The target is a nucleotidyltransferase family protein from Pseudomonadota: MPTHAQLRDIIAADPLRMRCLAHVRALALPDCWVAAGFVRSAVWDHLHRHGRSALPADIDVIWFDRARCDAAVDAEIEARLRRADASLEWSVKNQARMHLHNGDRPYRTAADAMCHWPETATAIGVRLSAEGEIEVAAPLGLDDLFALIVRPTAAFRGRKRQVYLDRLAAKRWSETWPDLRIVQG

The starting design is a 66-residue minibinder: MIKDRSFRSMKAEFRRLMRRLRRSDDGSGSSSFRSNSSSSRRVRRRAKEIMRKKYGNPLWWYMMLS

This is the structural model for those sequences.
Amino acid sequence: MPTHAQLRDIIAADPLRMRCLAHVRALALPDCWVAAGFVRSAVWDHLHRHGRSALPADIDVIWFDRARCDAAVDAEIEARLRRADASLEWSVKNQARMHLHNGDRPYRTAADAMCHWPETATAIGVRLSAEGEIEVAAPLGLDDLFALIVRPTAAFRGRKRQVYLDRLAAKRWSETWPDLRIVQG
Amino acid sequence: MIKDRSFRSMKAEFRRLMRRLRRSDDGSGSSSFRSNSSSSRRVRRRAKEIMRKKYGNPLWWYMMLS
């Protein structure tokens, strides 16, 4: 079964995540996705038969626009989302500004930025189209996510490897998802 | 490596900062109908801002990325 179709089905069956996607769609931001643990935890909970899937502590919204790289723009968008749903902690980051902070070359798109995230299973975004369809950005594929493999991206196998390991230690994912297979890098 | 120890120290500092901010925010006194979730999110948001200014976006952002 195609993993993209399976991911769309998992998200579509989740009313809380669908409401989040609708809030983000209303922003009408270019190249905009809800990503990382928002997507990853839905799949991991499904594969563990956990029933209802809790949202992560932060809802990571990413977008890409070279014309609006001021961090204050992201803060204003966060405030708009907070007004729309104050029960959630929104994090908004224009990926066009993140390369300097990450020590990377400039990214070309939100998907390109995701390729430089710590884990392959984290480098995944979803969005709701104007027509109500769930769209998937998975620049590194969905294989590790659906195989329950936690694996560093290429960017985190060398100089940033310790950041990946520290992130694993801080997140403690195996306590919630015991079937995960952790690659130590 | 120095980054390894800085990351762990940053995590511990974030937790301590949140406890400190919760104590100062607790001055409202009425907890019967005030959501701890709303107050917790306000405290967490403030703590994240303080930490970001201290440590910069790259390391802080990877810690907070869900």

The site combines an acidic patch (target D58 and E89), a largely nonpolar surface (target W117, P118 and F156) and a helical stretch from target V163 to K171. The binder's first helix rests on that stretch, its second brings R44, R45 and K48 to the acidic patch, and its third helix and tail cover the nonpolar surface. All structures here are predicted, and each effect comes from comparing computed interfaces, with nothing measured. Every substitution is in the binder, and each mutant is compared with the incumbent, the best design so far.

Does the L65P mutant bind better or worse than the starting design? Worse; predicted binding drops. In the binder's tail, L65 packs against target A36, D60, W117 and T122, and its backbone hydrogen-bonds to target R167 and K171. The mutant yields no reliable pose, plausibly because proline shortens the side chain and constrains that backbone.

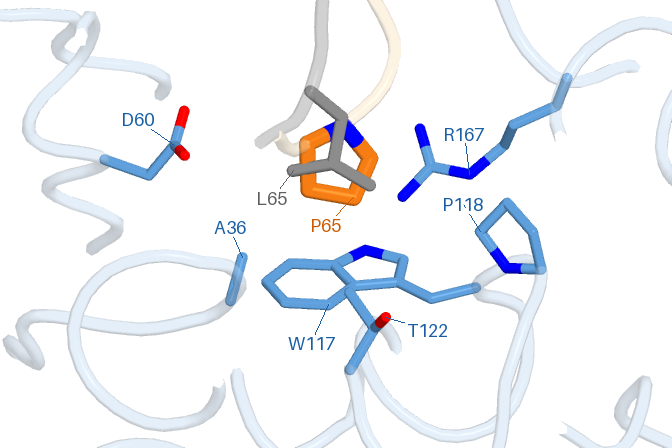
L65P near target A36, D60, W117 and T122, with the old side chain gray, the new one orange and target residues blue. Here and below, any dashes link polar atoms that lie close in one sampled model; the text follows the consensus of the predictions, so the two can differ.

Should K11L/Y62F/S66A go into the next round? It is optional; predicted binding seems unaffected, and the incumbent stays. Binder L11 touches target A170 as the lysine did. Binder F62 loses the hydrogen bond to target K160 but keeps its ring against target P118 and F156. Binder A66 gives up some of serine's hydrogen bonds while keeping backbone bonds to target R40 and D60. Both hydroxyls look dispensable, though a new salt bridge from binder R8 to target D166 may offset a loss.

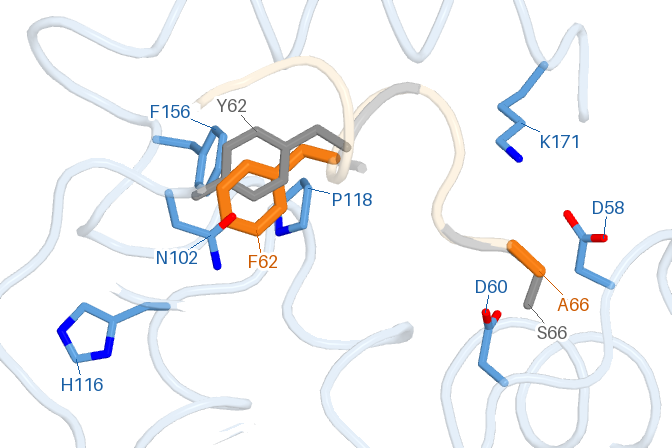
S66A and Y62F with target D58, D60, N102, P118 and F156.

Does M63F make this a better binder? Yes, by prediction, and the mutant becomes the incumbent. On the binder's third helix, M63 only grazes target K171, whereas F63 hydrogen-bonds to it through the backbone. The ring may help settle the helix, but the contacts do not show why phenylalanine is preferred.

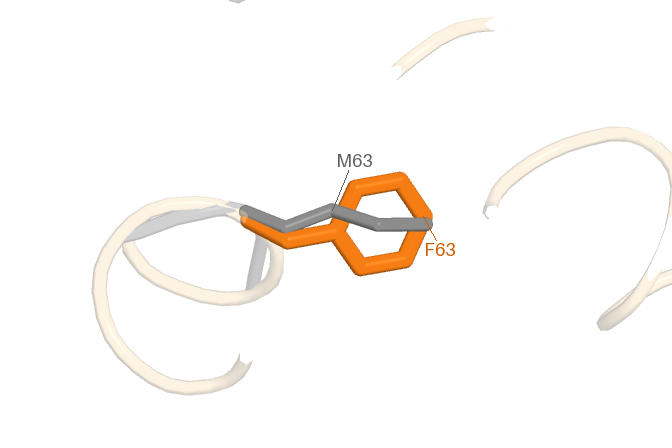
M63F, with no target residue near enough to draw.

Is Y62A good or bad news for binding? Bad news: modelled binding suffers. Binder Y62, on the third helix, packs against target N102, P118, F156 and V163 and hydrogen-bonds to target K160. With alanine, no trustworthy pose emerges, probably because a methyl group cannot fill the ring's place.

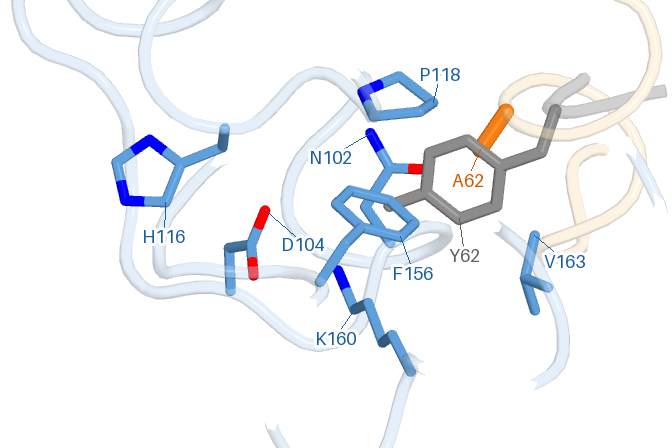
Y62A with target N102, P118, F156, K160 and V163.

If the binder carried W61N, would binding get stronger? Yes, it is predicted to, and this mutant takes over as incumbent. Binder W61, on the third helix, lies against target K93, M98 and W117, while the smaller N61 hydrogen-bonds to target N102. Binder L65 gains packing on target R167, and binder F63 loses its backbone bond. A small amide may suit this partly polar spot and let the tail sit closer.

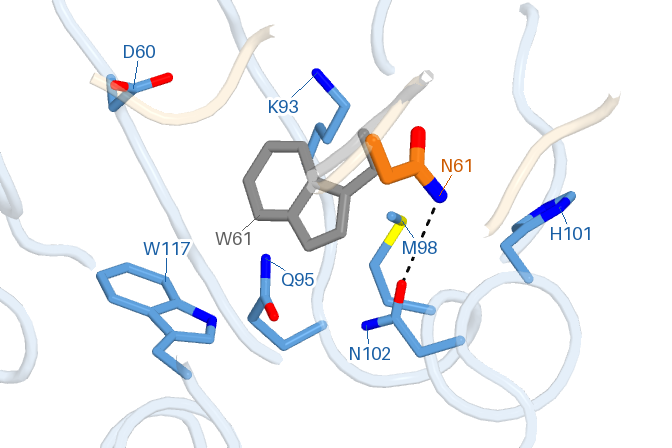
W61N with target K93, M98, N102 and W117.

How does K11Q/N57G/Y62A compare with the incumbent? It is far worse; predicted binding falls sharply, and no dependable pose remains. In the incumbent, binder K11 hydrogen-bonds to the backbone of target A170, and binder N57, in a loop, packs on and hydrogen-bonds to target H101. Losing the Y62 ring is a likely cause, but this mutant cannot separate the substitutions.

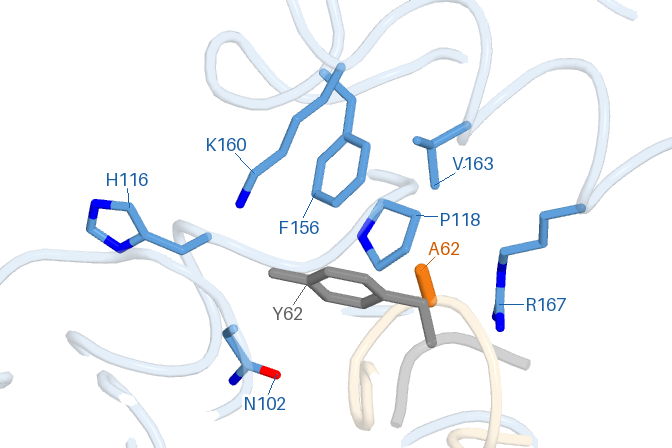
Y62A with target N102, P118, F156 and R167.

Should Y62A alone be taken forward, now that the binder carries N61? No; it seems to undermine predicted binding severely. Binder A62 keeps the backbone hydrogen bond to target R167 but loses all of tyrosine's side-chain contacts. New packing by binder P58 on target N102 and binder L59 on target V163 does not compensate, which points to the ring as an anchor.

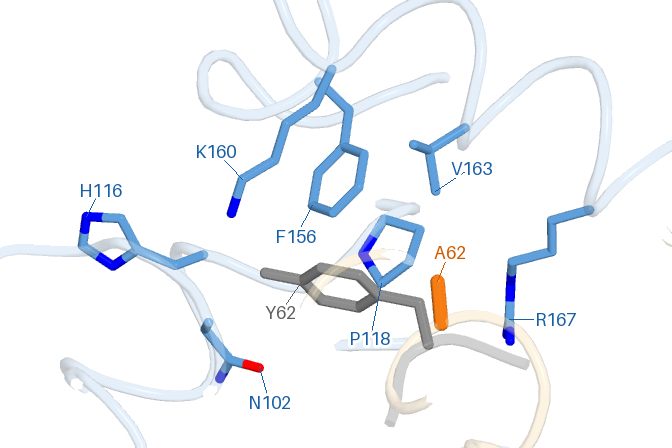
Y62A with target P118, F156, K160, V163 and R167.

Does D25M/W60L/Y62A make a better binder? No, a far worse one in the model, with no reliable placement on the target. Binder D25, on the first helix, and W60, on the third, have no lasting target contacts to lose. Y62A alone is enough for a large drop, so this says little about its companions.

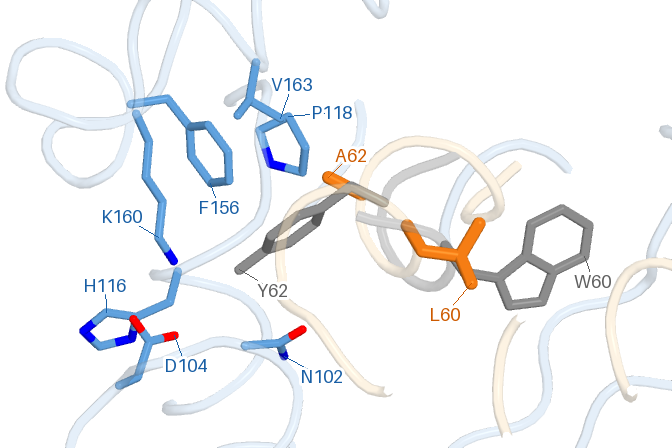
Y62A and W60L with target N102, P118, F156 and V163.

What sort of news is N61H/L65R/S66D? Very bad news: computed binding suffers heavily, and the pose becomes uncertain. The substitutions replace binder N61's amide, put a charge where binder L65 packs on target A36 and W117, and add an acid where binder S66 hydrogen-bonds to target D60. Charge burial and repulsion are both plausible, though neither is isolated.

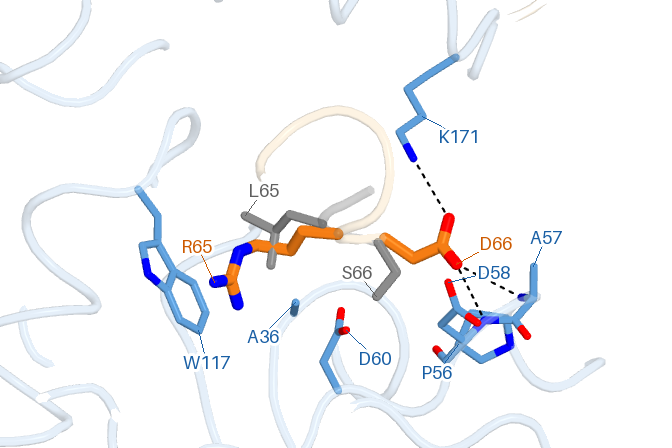
S66D and L65R with target A36, D58, D60 and W117.

With K11T/K48R/M64G, would binding get stronger? No, it is expected to weaken greatly, with no credible pose. Threonine may be too short for binder K11's bond to target A170. Arginine keeps the charge of binder K48, which pairs with target D58, but changes its shape. Binder M64 only brushes target D58, yet glycine there could loosen the third helix. Any of these may contribute.

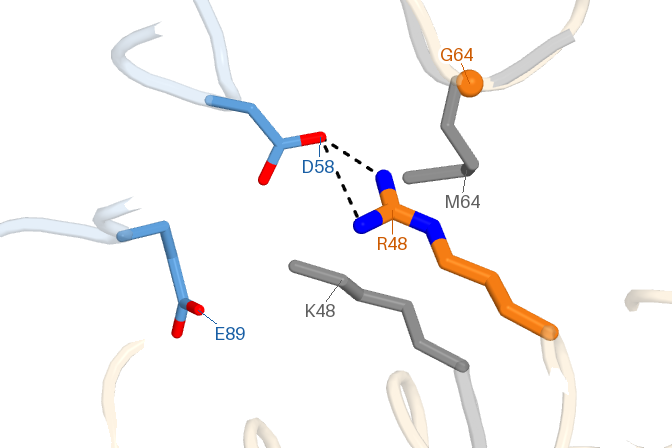
K48R and M64G with target D58 and E89.

Does the R5P mutant bind better or worse? Neither; predicted binding is about the same, so the incumbent stays. Binder position 5 lies in the opening loop, where neither arginine nor proline holds a target contact. That probably explains the tolerance.

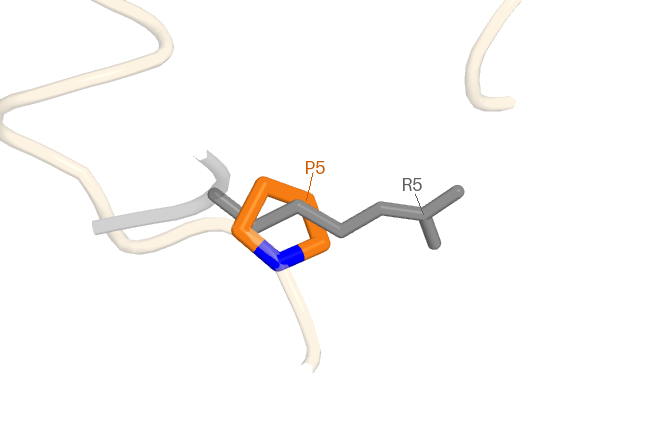
R5P, with no target residue within drawing range.

Does K11Q belong in the next round? It is optional; modelled binding seems unaffected, and it is not carried forward. On the binder's first helix, K11 hydrogen-bonds to the backbone of target A170, which Q11 hardly reaches. The bond appears to add little, making K11Q an unlikely cause of the drop with K11Q/N57G/Y62A.

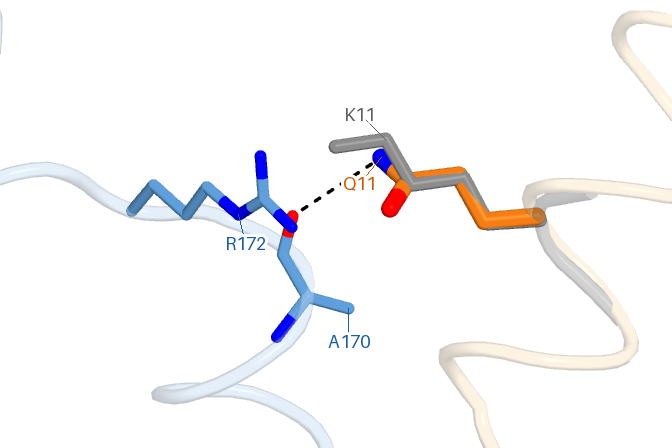
K11Q with target A170 and R172.

Is the binder improved by R44I/M64H/L65V? No, it is predicted to be far worse, and the model finds no convincing pose. Isoleucine cannot make binder R44's salt bridge to target D58, and valine has less reach than binder L65 toward target W117 and T122. Binder M64 has little contact to lose. The lost charge and shorter side chain are both suspects.

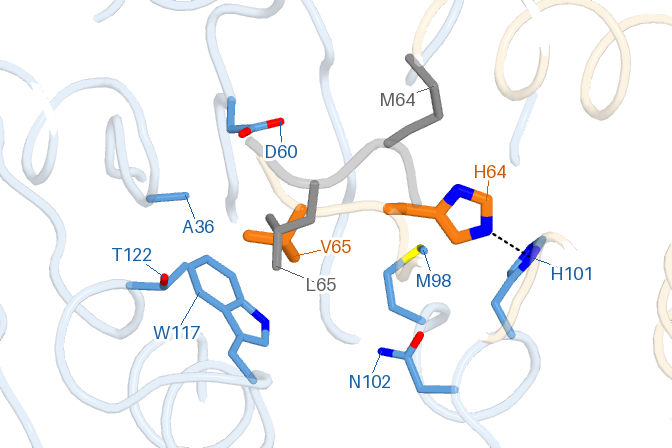
L65V and M64H with target A36, D60, W117 and T122.

Is F7H welcome or unwelcome news? Unwelcome: predicted binding suffers. On the binder's first helix, F7 packs along target V163, D166, R167 and A170. Binder H7 still meets target D166 and R167 and hydrogen-bonds to the latter's backbone, but loses target V163 and A170. Nonpolar coverage seems to be worth more here than the added bond.

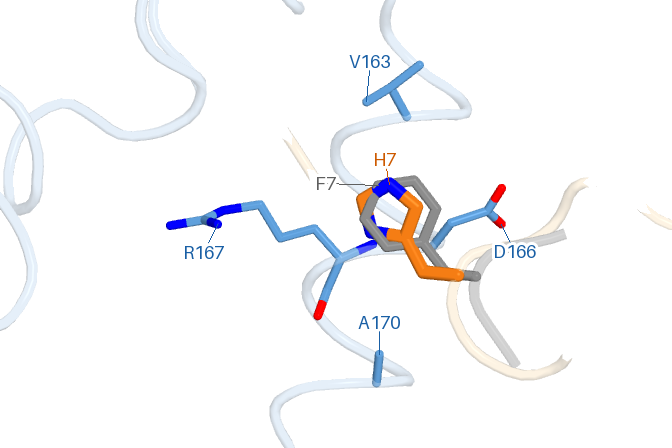
F7H with target V163, D166, R167 and A170.

If the binder carried R8P/R19A/N36P, would binding strengthen? Yes, it is predicted to get much stronger, and the mutant becomes the incumbent. Binder R8, on the first helix, has no steady contact, whereas P8 packs on target A169 and A170. Nearby, binder K11 gains packing on target A170, and binder F7 trades its own for a backbone bond to target D166. Binder positions 19 and 36, on the first and second helices, stay clear of the target but could affect the fold. Proline's fit against the alanines is an appealing explanation, though no substitution is tested alone.

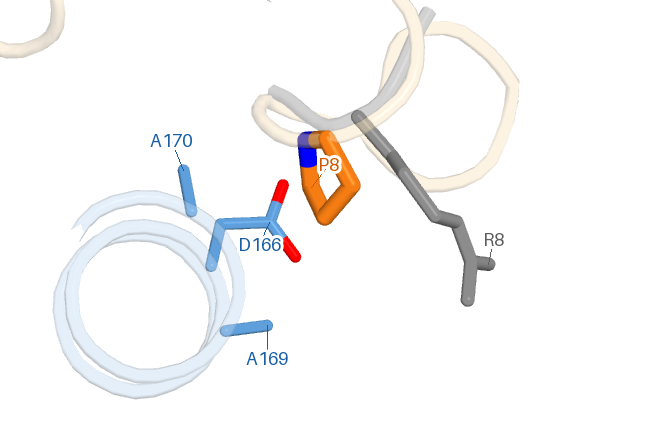
R8P with target D166, A169 and A170.

The overall best carries R8P/R19A/N36P/W61N/M63F and is predicted, with a confident interface, to bind far better than the start: MIKDRSFPSMKAEFRRLMARLRRSDDGSGSSSFRSPSSSSRRVRRRAKEIMRKKYGNPLWNYFMLS

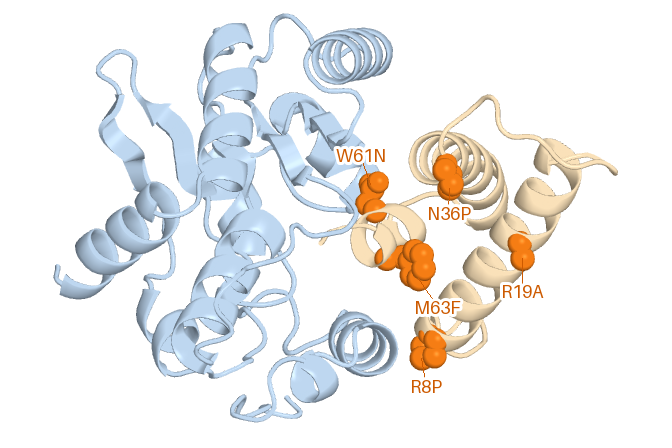
The final complex, with the target pale blue, the binder pale orange and side chains that differ from the start as orange spheres.

The predictions favor an aromatic ring at binder position 62, against target P118 and F156; its hydroxyl looks optional. They favor leucine at binder 65, against target A36, W117 and T122, and phenylalanine over histidine at binder 7. Asparagine is preferred to tryptophan at binder 61, although in the final design it packs on target M98 instead of bonding to target N102. Phenylalanine at binder 63 helps for unclear reasons, and proline at binder 8 is favored together with A19 and P36.

Binder R44, R45 and K48 supply positive charge to target D58 and E89, and the backbone of binder S66 bonds to target R40 and D60, though none of these positions is tested alone. Binder positions 5 and 11 tolerate some change. The models argue against alanine at binder 62 and proline at 65 and, less certainly, against charging the tail, shortening L65 or putting glycine in the third helix.